The target is a bacteriocin from Erwiniaceae.

Target sequence: MRQLNDKEMEQVAGCGILDEIGTNIGAAIGGVVDKGAALGGITLNASAAAGLLGSGIGKLLSLNLLGAIEDIGNGVVGIVENGLSAIKQLTAPK

Starting minibinder: DNLKRLIFAYIASQGELAILRVARIGTSASLKRAEKAGDKEMARRLSSLVKHIESAEKIEMGFIEEAREMIIEEIKKQ

This is the structural model for those sequences.
Amino acid sequence: MRQLNDKEMEQVAGCGILDEIGTNIGAAIGGVVDKGAALGGITLNASAAAGLLGSGIGKLLSLNLLGAIEDIGNGVVGIVENGLSAIKQLTAPK
Amino acid sequence: DNLKRLIFAYIASQGELAILRVARIGTSASLKRAEKAGDKEMARRLSSLVKHIESAEKIEMGFIEEAREMIIEEIKKQ
């Protein structure tokens, strides 16, 4: 069995495995939020925003700090947008 | 019914706040590591991001309070 060299280790850590795991976990958690809102007749997409936050956390673990900042920043905006959407749907005329 | 709609929206907003808090905790941990490593530029960027998340938490808490007030008003109608 051949040992991984530095380039192969960087590829595994940096090729988005942690990003992908984080995205999937975040999207699943956001999906639970979306399903809860849907039981109340509120349509959200917290899954997408939470997935982006999860991607960013995975990038933190991969030491891709600039990419992490981008994803977390955008994901945070997405969460706030979902919160605003929920309020708008609650106050919308029938 | 409308009360059910409001309660589930309130619960969803609490979930969104929890998601933001997890992101802040993770980002704060990276900030501490950057500070310990002496990486001043990365520490500055991560500090700015932590503040951005904190501002978003405050906004989401406002949405939660708004939903809570709607629930109270709906109960008064019944």
């Amino acid at each position: 069995m051949r040992q991984l060299n530095d380039k192969e280790m960087e590829q595994v850590a940096g090729c988005g495995i942690l990003d992908e795991i984080g995205t999937n976990i975040g999207a699943a958690i956001g999906g639970v939020v979306d399903k809860g809102a849907a039981l109340g007749g509120i349509t959200l997409n917290a899954s997408a925003a939470a997935g982006l936050l999860g991607s960013g956390i995975g990038k933190l673990l991969s030491l891709n700090l600039l990419g992490a900042i981008e994803d977390i920043g955008n994901g945070v905006v997405g969460i706030v947008e979902n919160g605003l959407s929920a309020i708008k749907q609650l106050t919308a005329p029938k | 019914d409308n009360l059910k709609r409001l309660i589930f929206a309130y619960i969803a907003s609490q979930g969104e706040l929890a998601i933001l808090r997890v992101a802040r905790i993770g980002t704060s941990a990276s900030l501490k590591r950057a500070e310990k490593a002496g990486d001043k530029e990365m520490a500055r960027r991560l500090s700015s991001l932590v503040k951005h998340i904190e501002s978003a938490e405050k906004i989401e808490m406002g949405f939660i309070e708004e939903a809570r007030e709607m629930i109270i008003e709906e109960i008064k109608k019944q």

All structures and binding effects described here are computed predictions, not experimental measurements.

## Variant 1: positions 16 and 30

With E16→K and S30→F, both in the binder's first helix, predicted affinity falls. E16 lies against target I79 and N82 and hydrogen-bonds to the backbone of G83, whereas lysine keeps only I79. F30 adds target L61 to the existing L60 contact, but binder R5 loses its hydrogen bond to target L90. The polar losses may outweigh the hydrophobic gain, and the starting design remains the baseline.

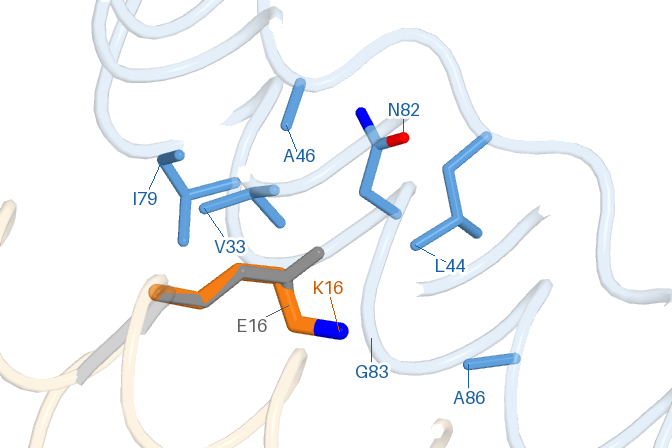
E16→K near target I79, N82 and G83, with the old side chain gray, the new one orange and target residues blue. Throughout, dashed lines are the polar contacts of just the one model drawn; the text counts only contacts that most of the models share.

## Variant 2: positions 12, 49 and 52

The combination A12→L, L49→F and H52→F is far inferior by the score. In the baseline, A12 meets target A37, while in the second helix L49 rests on target I69 and I72, and H52 on target V76. Every replacement is larger, so crowding is plausible, but the variant cannot be placed reliably and no single substitution can be blamed.

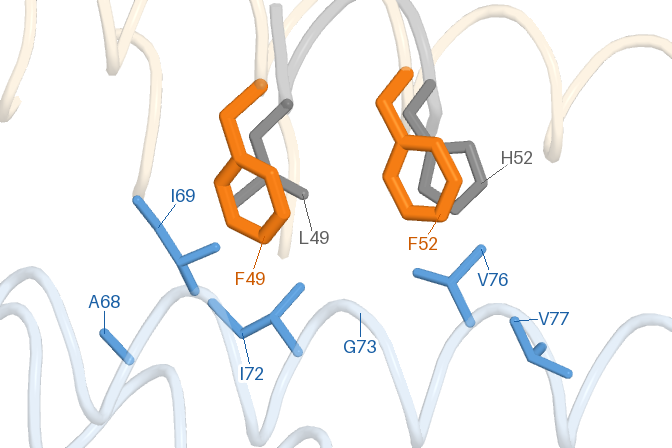
L49→F and H52→F beside target I69, I72, G73 and V76.

## Variant 3: positions 23, 42 and 49

Predicted affinity falls steeply with A23→M, M42→V and L49→I. The original residues all meet aliphatic target side chains: A23 touches L53, M42 touches L65 and L66, and L49 touches I69 and I72. The replacements are hydrophobic too, which points to a problem of shape, although there is no dependable complex to inspect.

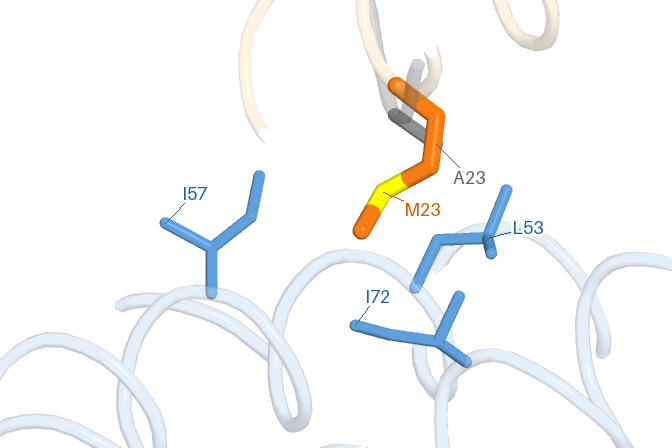
A23→M with target L53, I57 and I72.

## Variant 4: positions 19 and 49

When I19→M is paired with L49→S, predicted affinity rises. Of the target residues around I19 (I29, A50 and I79), methionine keeps only A50, and S49 keeps target I69 while releasing I72. Elsewhere, binder E16 trades its hydrogen bond to the target's G83 backbone for one to N82, binder H52 gains target G73, and binder A12 and S30 loosen their contacts.

Since the substituted residues themselves touch less, the benefit may come from a small reseating of the helices. Both substitutions enter the baseline.

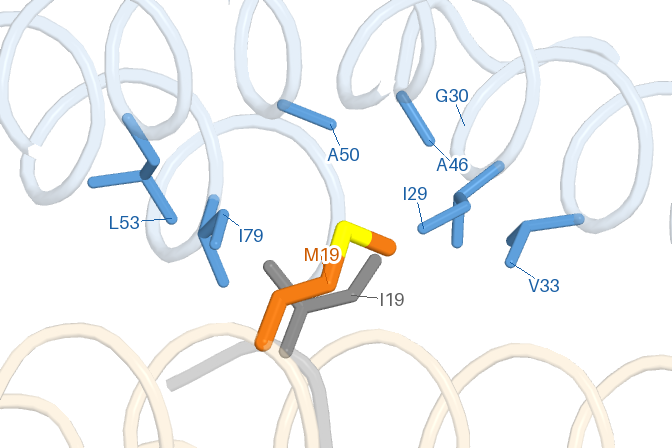
I19→M among target I29, V33, A50 and I79.

## Variant 5: positions 56 and 63

A56→G with F63→L gives a far inferior score. Position 56 only grazes target V76 and V80 either way, and L63 meets the same target G83, L84 and I87 as the ring did. Binder H52 gains a hydrogen bond to the target's G73 backbone, but binder E16 loses its bond to target N82. That loss could matter, as could glycine's tendency to destabilize a helix.

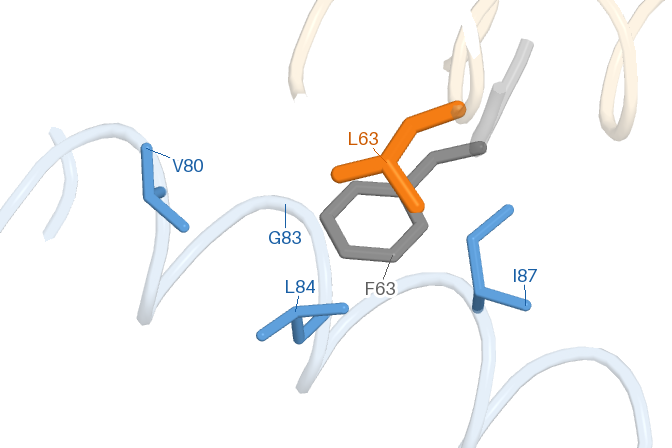
F63→L facing target V80, G83, L84 and I87.

## Variant 6: positions 5, 56 and 63

Together, R5→K, A56→L and F63→L bring a large fall in predicted affinity. Baseline R5 lies along target G40 and L90 and hydrogen-bonds to the backbone of Q89. The shorter lysine may not reproduce this, and L56 may crowd target V76 and V80. With the binding geometry uncertain and the ring at 63 also gone, these remain guesses.

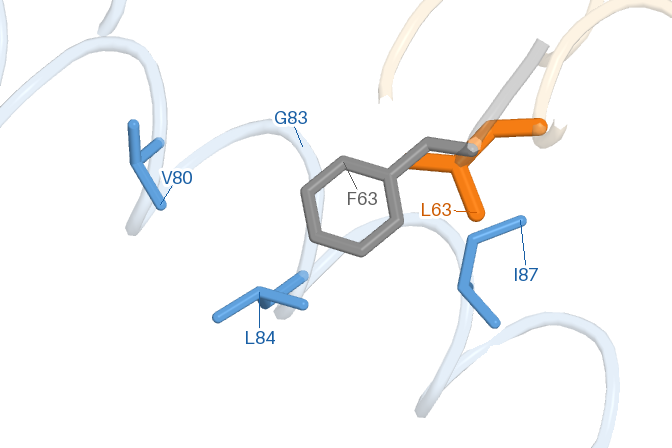
F63→L and the target stretch from V80 to I87.

## Variant 7: positions 27 and 60

Introducing T27→Y and E60→F makes predicted affinity fall sharply. Both sites go from marginal to substantial contact. Y27 lies against target G56, L60, A68 and I72, with hydrogen bonds to the G56 and A68 backbones, and F60 covers target I79, V80 and G83. Binder E16, however, loses target I79 and N82, hydrogen bond included. The rings apparently win their contacts at the expense of a more valuable arrangement.

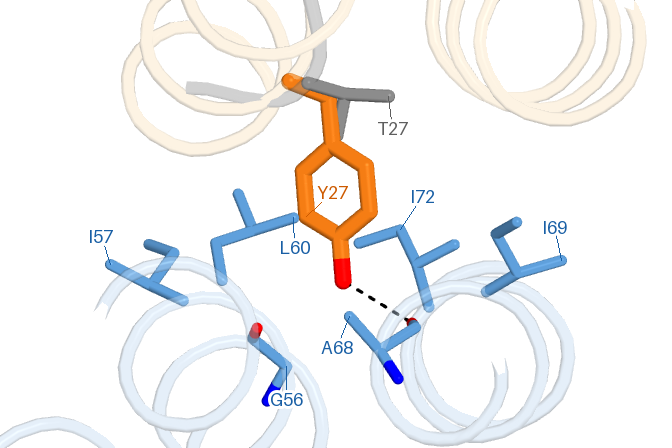
T27→Y amid target G56, L60, A68 and I72.

## Variant 8: position 16

On its own, E16→Y is far inferior by the score. Tyrosine keeps target I79 and reaches A46, but gives up both the contact and the hydrogen bond with N82. The effect spreads along the first helix: binder F8 leaves target L39 and G40 for V33, and binder A9 leaves target L90. The ring seems to displace the helix as well as remove a polar anchor.

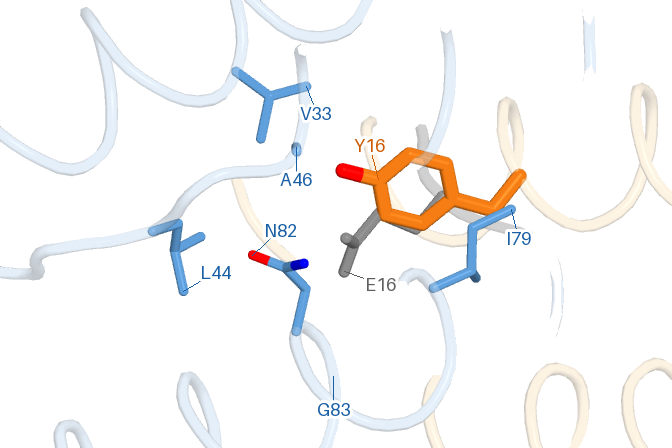
E16→Y with target A46, I79 and N82.

## Variant 9: positions 5 and 30

Predicted affinity falls a long way with R5→T and S30→L, and no trustworthy placement emerges. Threonine is probably too short to replace arginine against target G40, L90 and the Q89 backbone. Leucine adds bulk where serine only brushed target L60 and L65. Either change could be responsible.

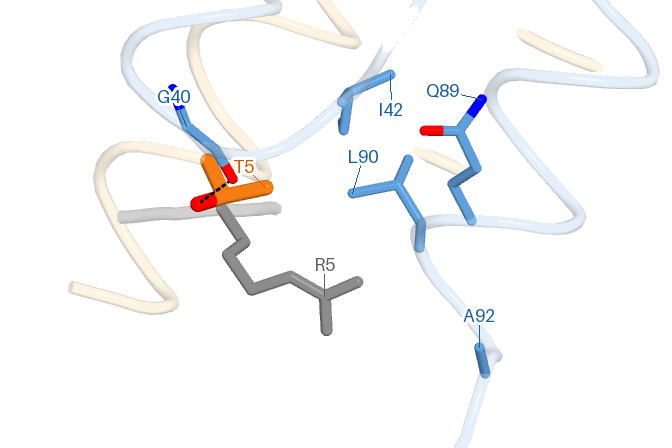
R5→T near target G40, Q89 and L90.

## Variant 10: positions 52 and 63

H52→S and F63→V leave predicted affinity essentially unchanged, and neither is carried forward. S52 loses target G73 and only skims V76, while V63 holds target G83 and I87 but not L84. The contacts do not explain why this trimming costs so little. At least in this pairing, neither ring is indispensable.

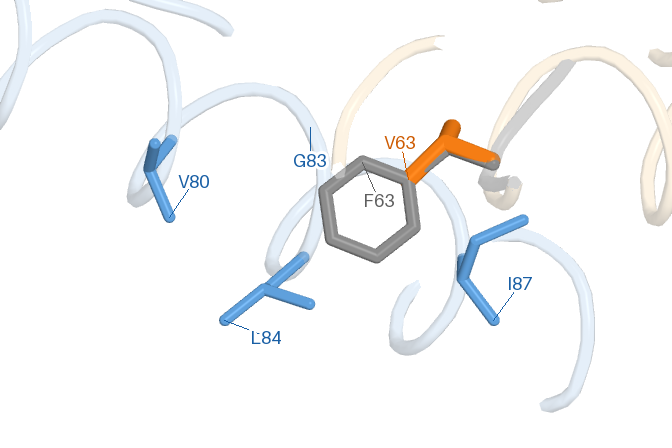
F63→V opposite target G83, L84 and I87.

## Variant 11: positions 16, 20 and 30

The score is far inferior with E16→I, L20→N and S30→T. I16 retains target I79 but cannot hydrogen-bond to N82, and the polar N20 largely withdraws from target V76 and I79, a greasy patch that suits leucine. T30 picks up target L65, yet binder H52 loses target G73 and V76, and binder R5 loses its bond to target Q89. The changes at 16 and 20 are the likelier culprits.

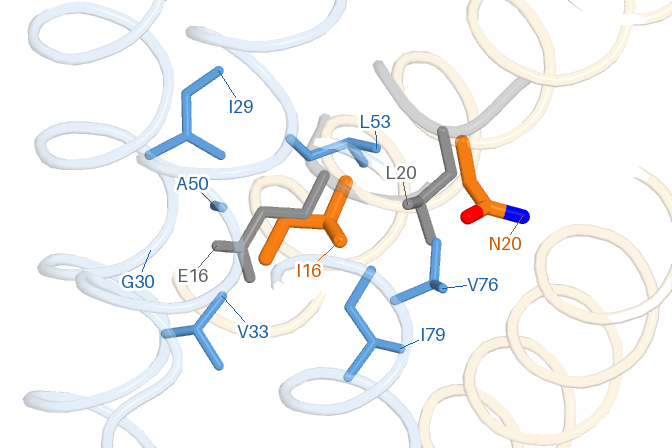
E16→I and L20→N near target L53, V76 and I79, with the old binder laid onto the new pose.

## Variant 12: position 63

The single substitution F63→M makes predicted affinity fall heavily. Methionine stays on target G83 and L84 but loses I87, and binder E16 parts from target N82. The valine in variant 10 preserved both the I87 contact and the E16 bond, so these may matter more than side-chain size.

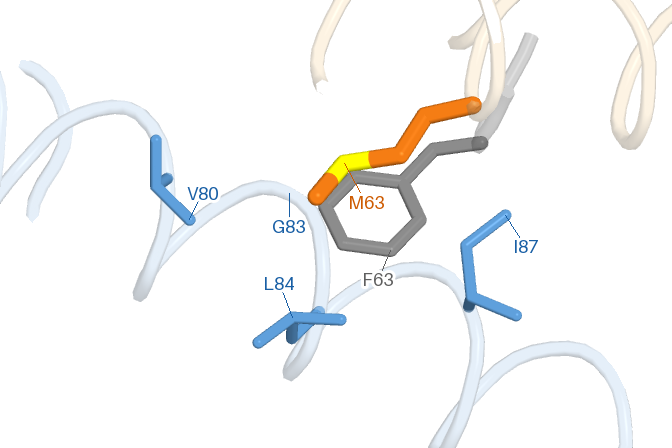
F63→M alongside target V80, G83, L84 and I87.

## Variant 13: positions 16, 66 and 70

With E16→K, E66→K and M70→E, the variant is far inferior by the score, and its position on the target is uncertain. It reverses the charge of the residue that bonds to target N82, does the same near target I87, and puts a carboxylate where methionine met target L90. Losing E16 is a familiar suspect, though the other changes may contribute.

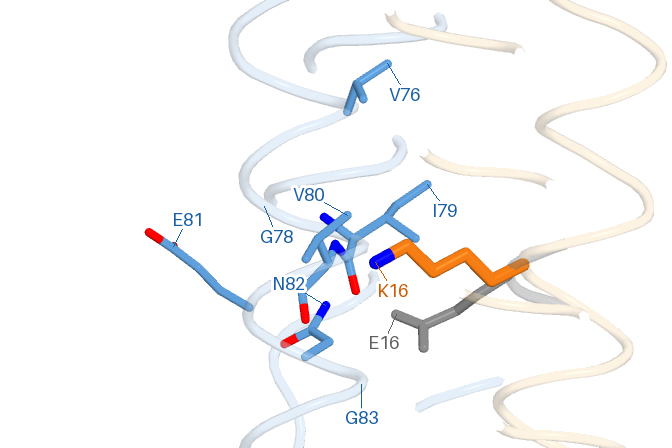
E16→K near target I79, N82 and G83, with the variant laid onto the earlier design's pose.

## Variant 14: positions 26 and 70

G26→L and M70→R produce a steep fall in predicted affinity. Glycine had only a glancing contact with target L60, whereas leucine engages target I57. At 70, arginine touches target T91 instead of L90. Binder E16 again loses target N82, and binder H52 loses target G73, suggesting that changes toward the ends of the interface can unseat its middle.

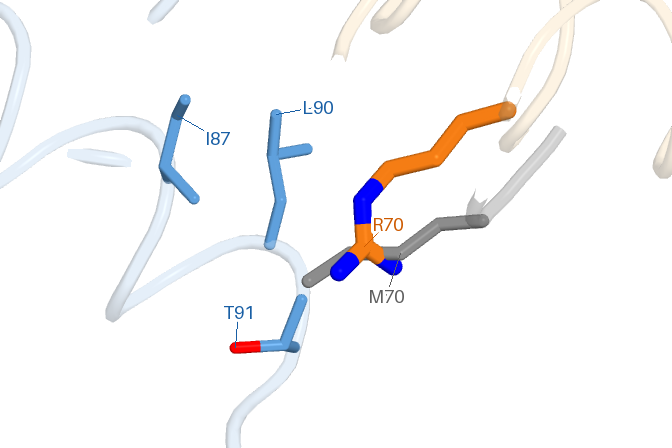
M70→R beside target I87, L90 and T91.

## Variant 15: positions 42, 46 and 63

Combining M42→E, L46→D and F63→V is far inferior by the score, and yields no reliable complex. M42 normally covers target L65 and L66, and L46 covers target I69. Carboxylates would be costly to bury against this hydrocarbon surface. Because V63 is tolerated in variant 10, the acids are the more probable cause.

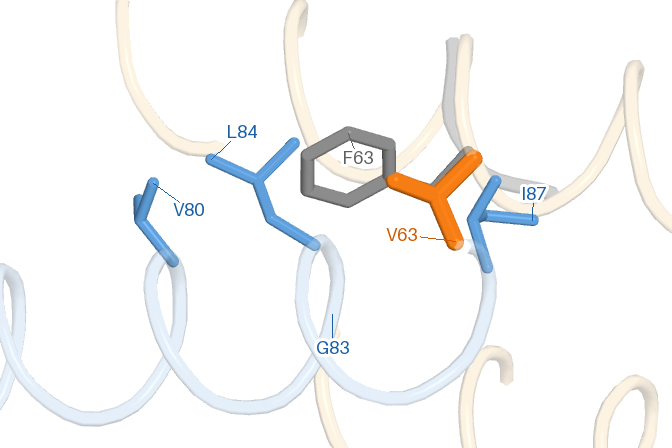
F63→V with target V80, G83, L84 and I87.

## Variant 16: position 30

Predicted affinity holds about level with S30→T. The added methyl group turns a faint touch on target L60 and L65 into proper packing, and nothing changes elsewhere. Closer contact here seems to be worth little, and the baseline keeps its serine.

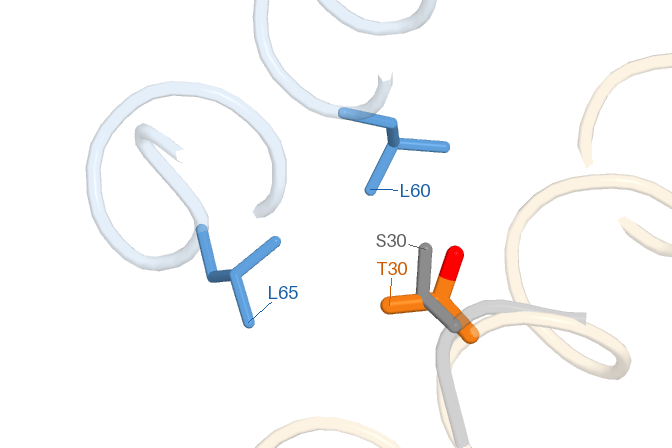
S30→T next to target L60 and L65.

## Variant 17: positions 25, 26 and 52

The set I25→K, G26→A and H52→F is superior by the score. F52 keeps target G73 and V76 and extends to V77, a nonpolar patch that should suit phenylalanine better than histidine. A26 reaches target I57 and may steady the helix, while binder M19 gains target I79. Position 25 has no consistent target contact before or after, so lysine presumably faces solvent. The credit cannot be divided, and all three substitutions join the baseline.

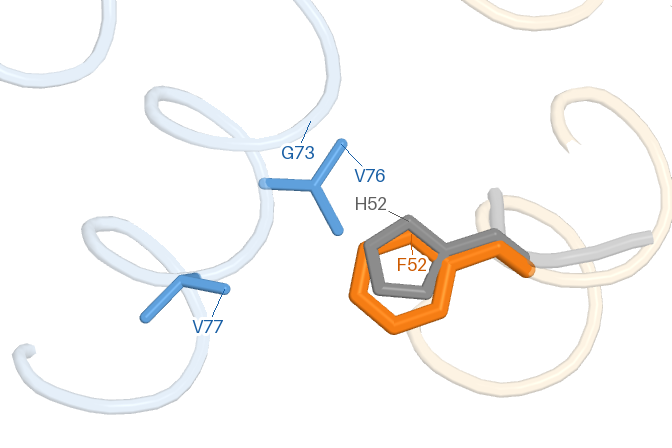
H52→F against target G73, V76 and V77.

## Variant 18: position 13

With S13→L, predicted affinity rises. Serine makes no lasting contact, whereas leucine reaches target G83 with the other contacts preserved. Glycine leaves a shallow hollow on a helix surface, and leucine probably helps fill it. The substitution is kept.

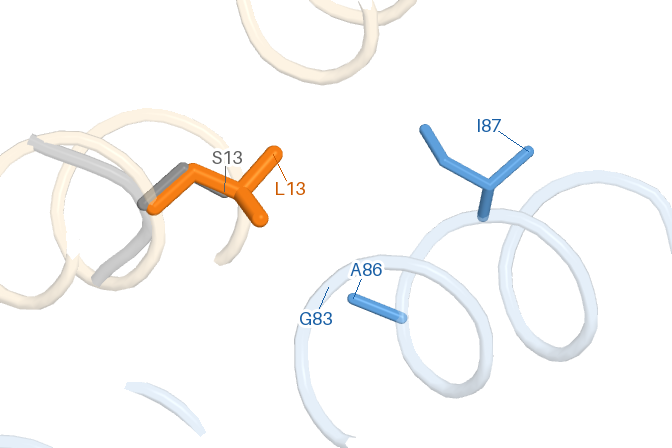
S13→L near target G83, A86 and I87.

## What the predictions favor

The best design is variant 18, far superior to the start by the score and with a confidently modelled interface. It carries S13→L, I19→M, I25→K, G26→A, L49→S and H52→F.

Final sequence: DNLKRLIFAYIALQGELAMLRVARKATSASLKRAEKAGDKEMARRLSSSVKFIESAEKIEMGFIEEAREMIIEEIKKQ

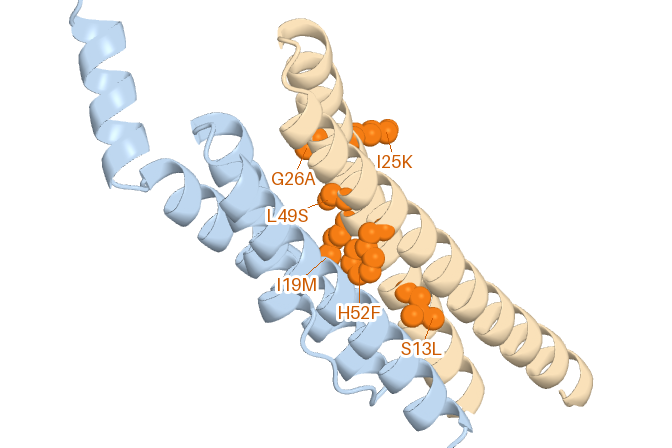
The whole final complex, with the target pale blue, the binder pale orange and side chains that differ from the start as orange spheres.

The predictions favor a broad hydrophobic face with a few well-placed polar groups. On the binder's first helix, F8 covers target G36, L39 and G40, L13 meets target G83, and M19 and L20 converge on target I79, with small alanines at 12, 23 and 26. On the second, M42 and L46 cover target L65, L66 and I69, F52 lies over target G73, V76 and V77, F63 over target G83, L84 and I87, and M70 against target L90. Serine suffices at 49, at least alongside M19.

The clearest polar preference is glutamate at binder position 16, hydrogen-bonded to target N82. Every variant that replaces it scores lower, as does every variant that breaks this bond from elsewhere. Arginine at 5, bonding to the target's Q89 and L90 backbone, also looks worth keeping, though it is never changed alone.

The predictions argue against charges facing the target's aliphatic patches, methionine at 63, and several bulky additions at once. They favor modest hydrophobic additions over the target's helical glycines, provided that E16 stays seated.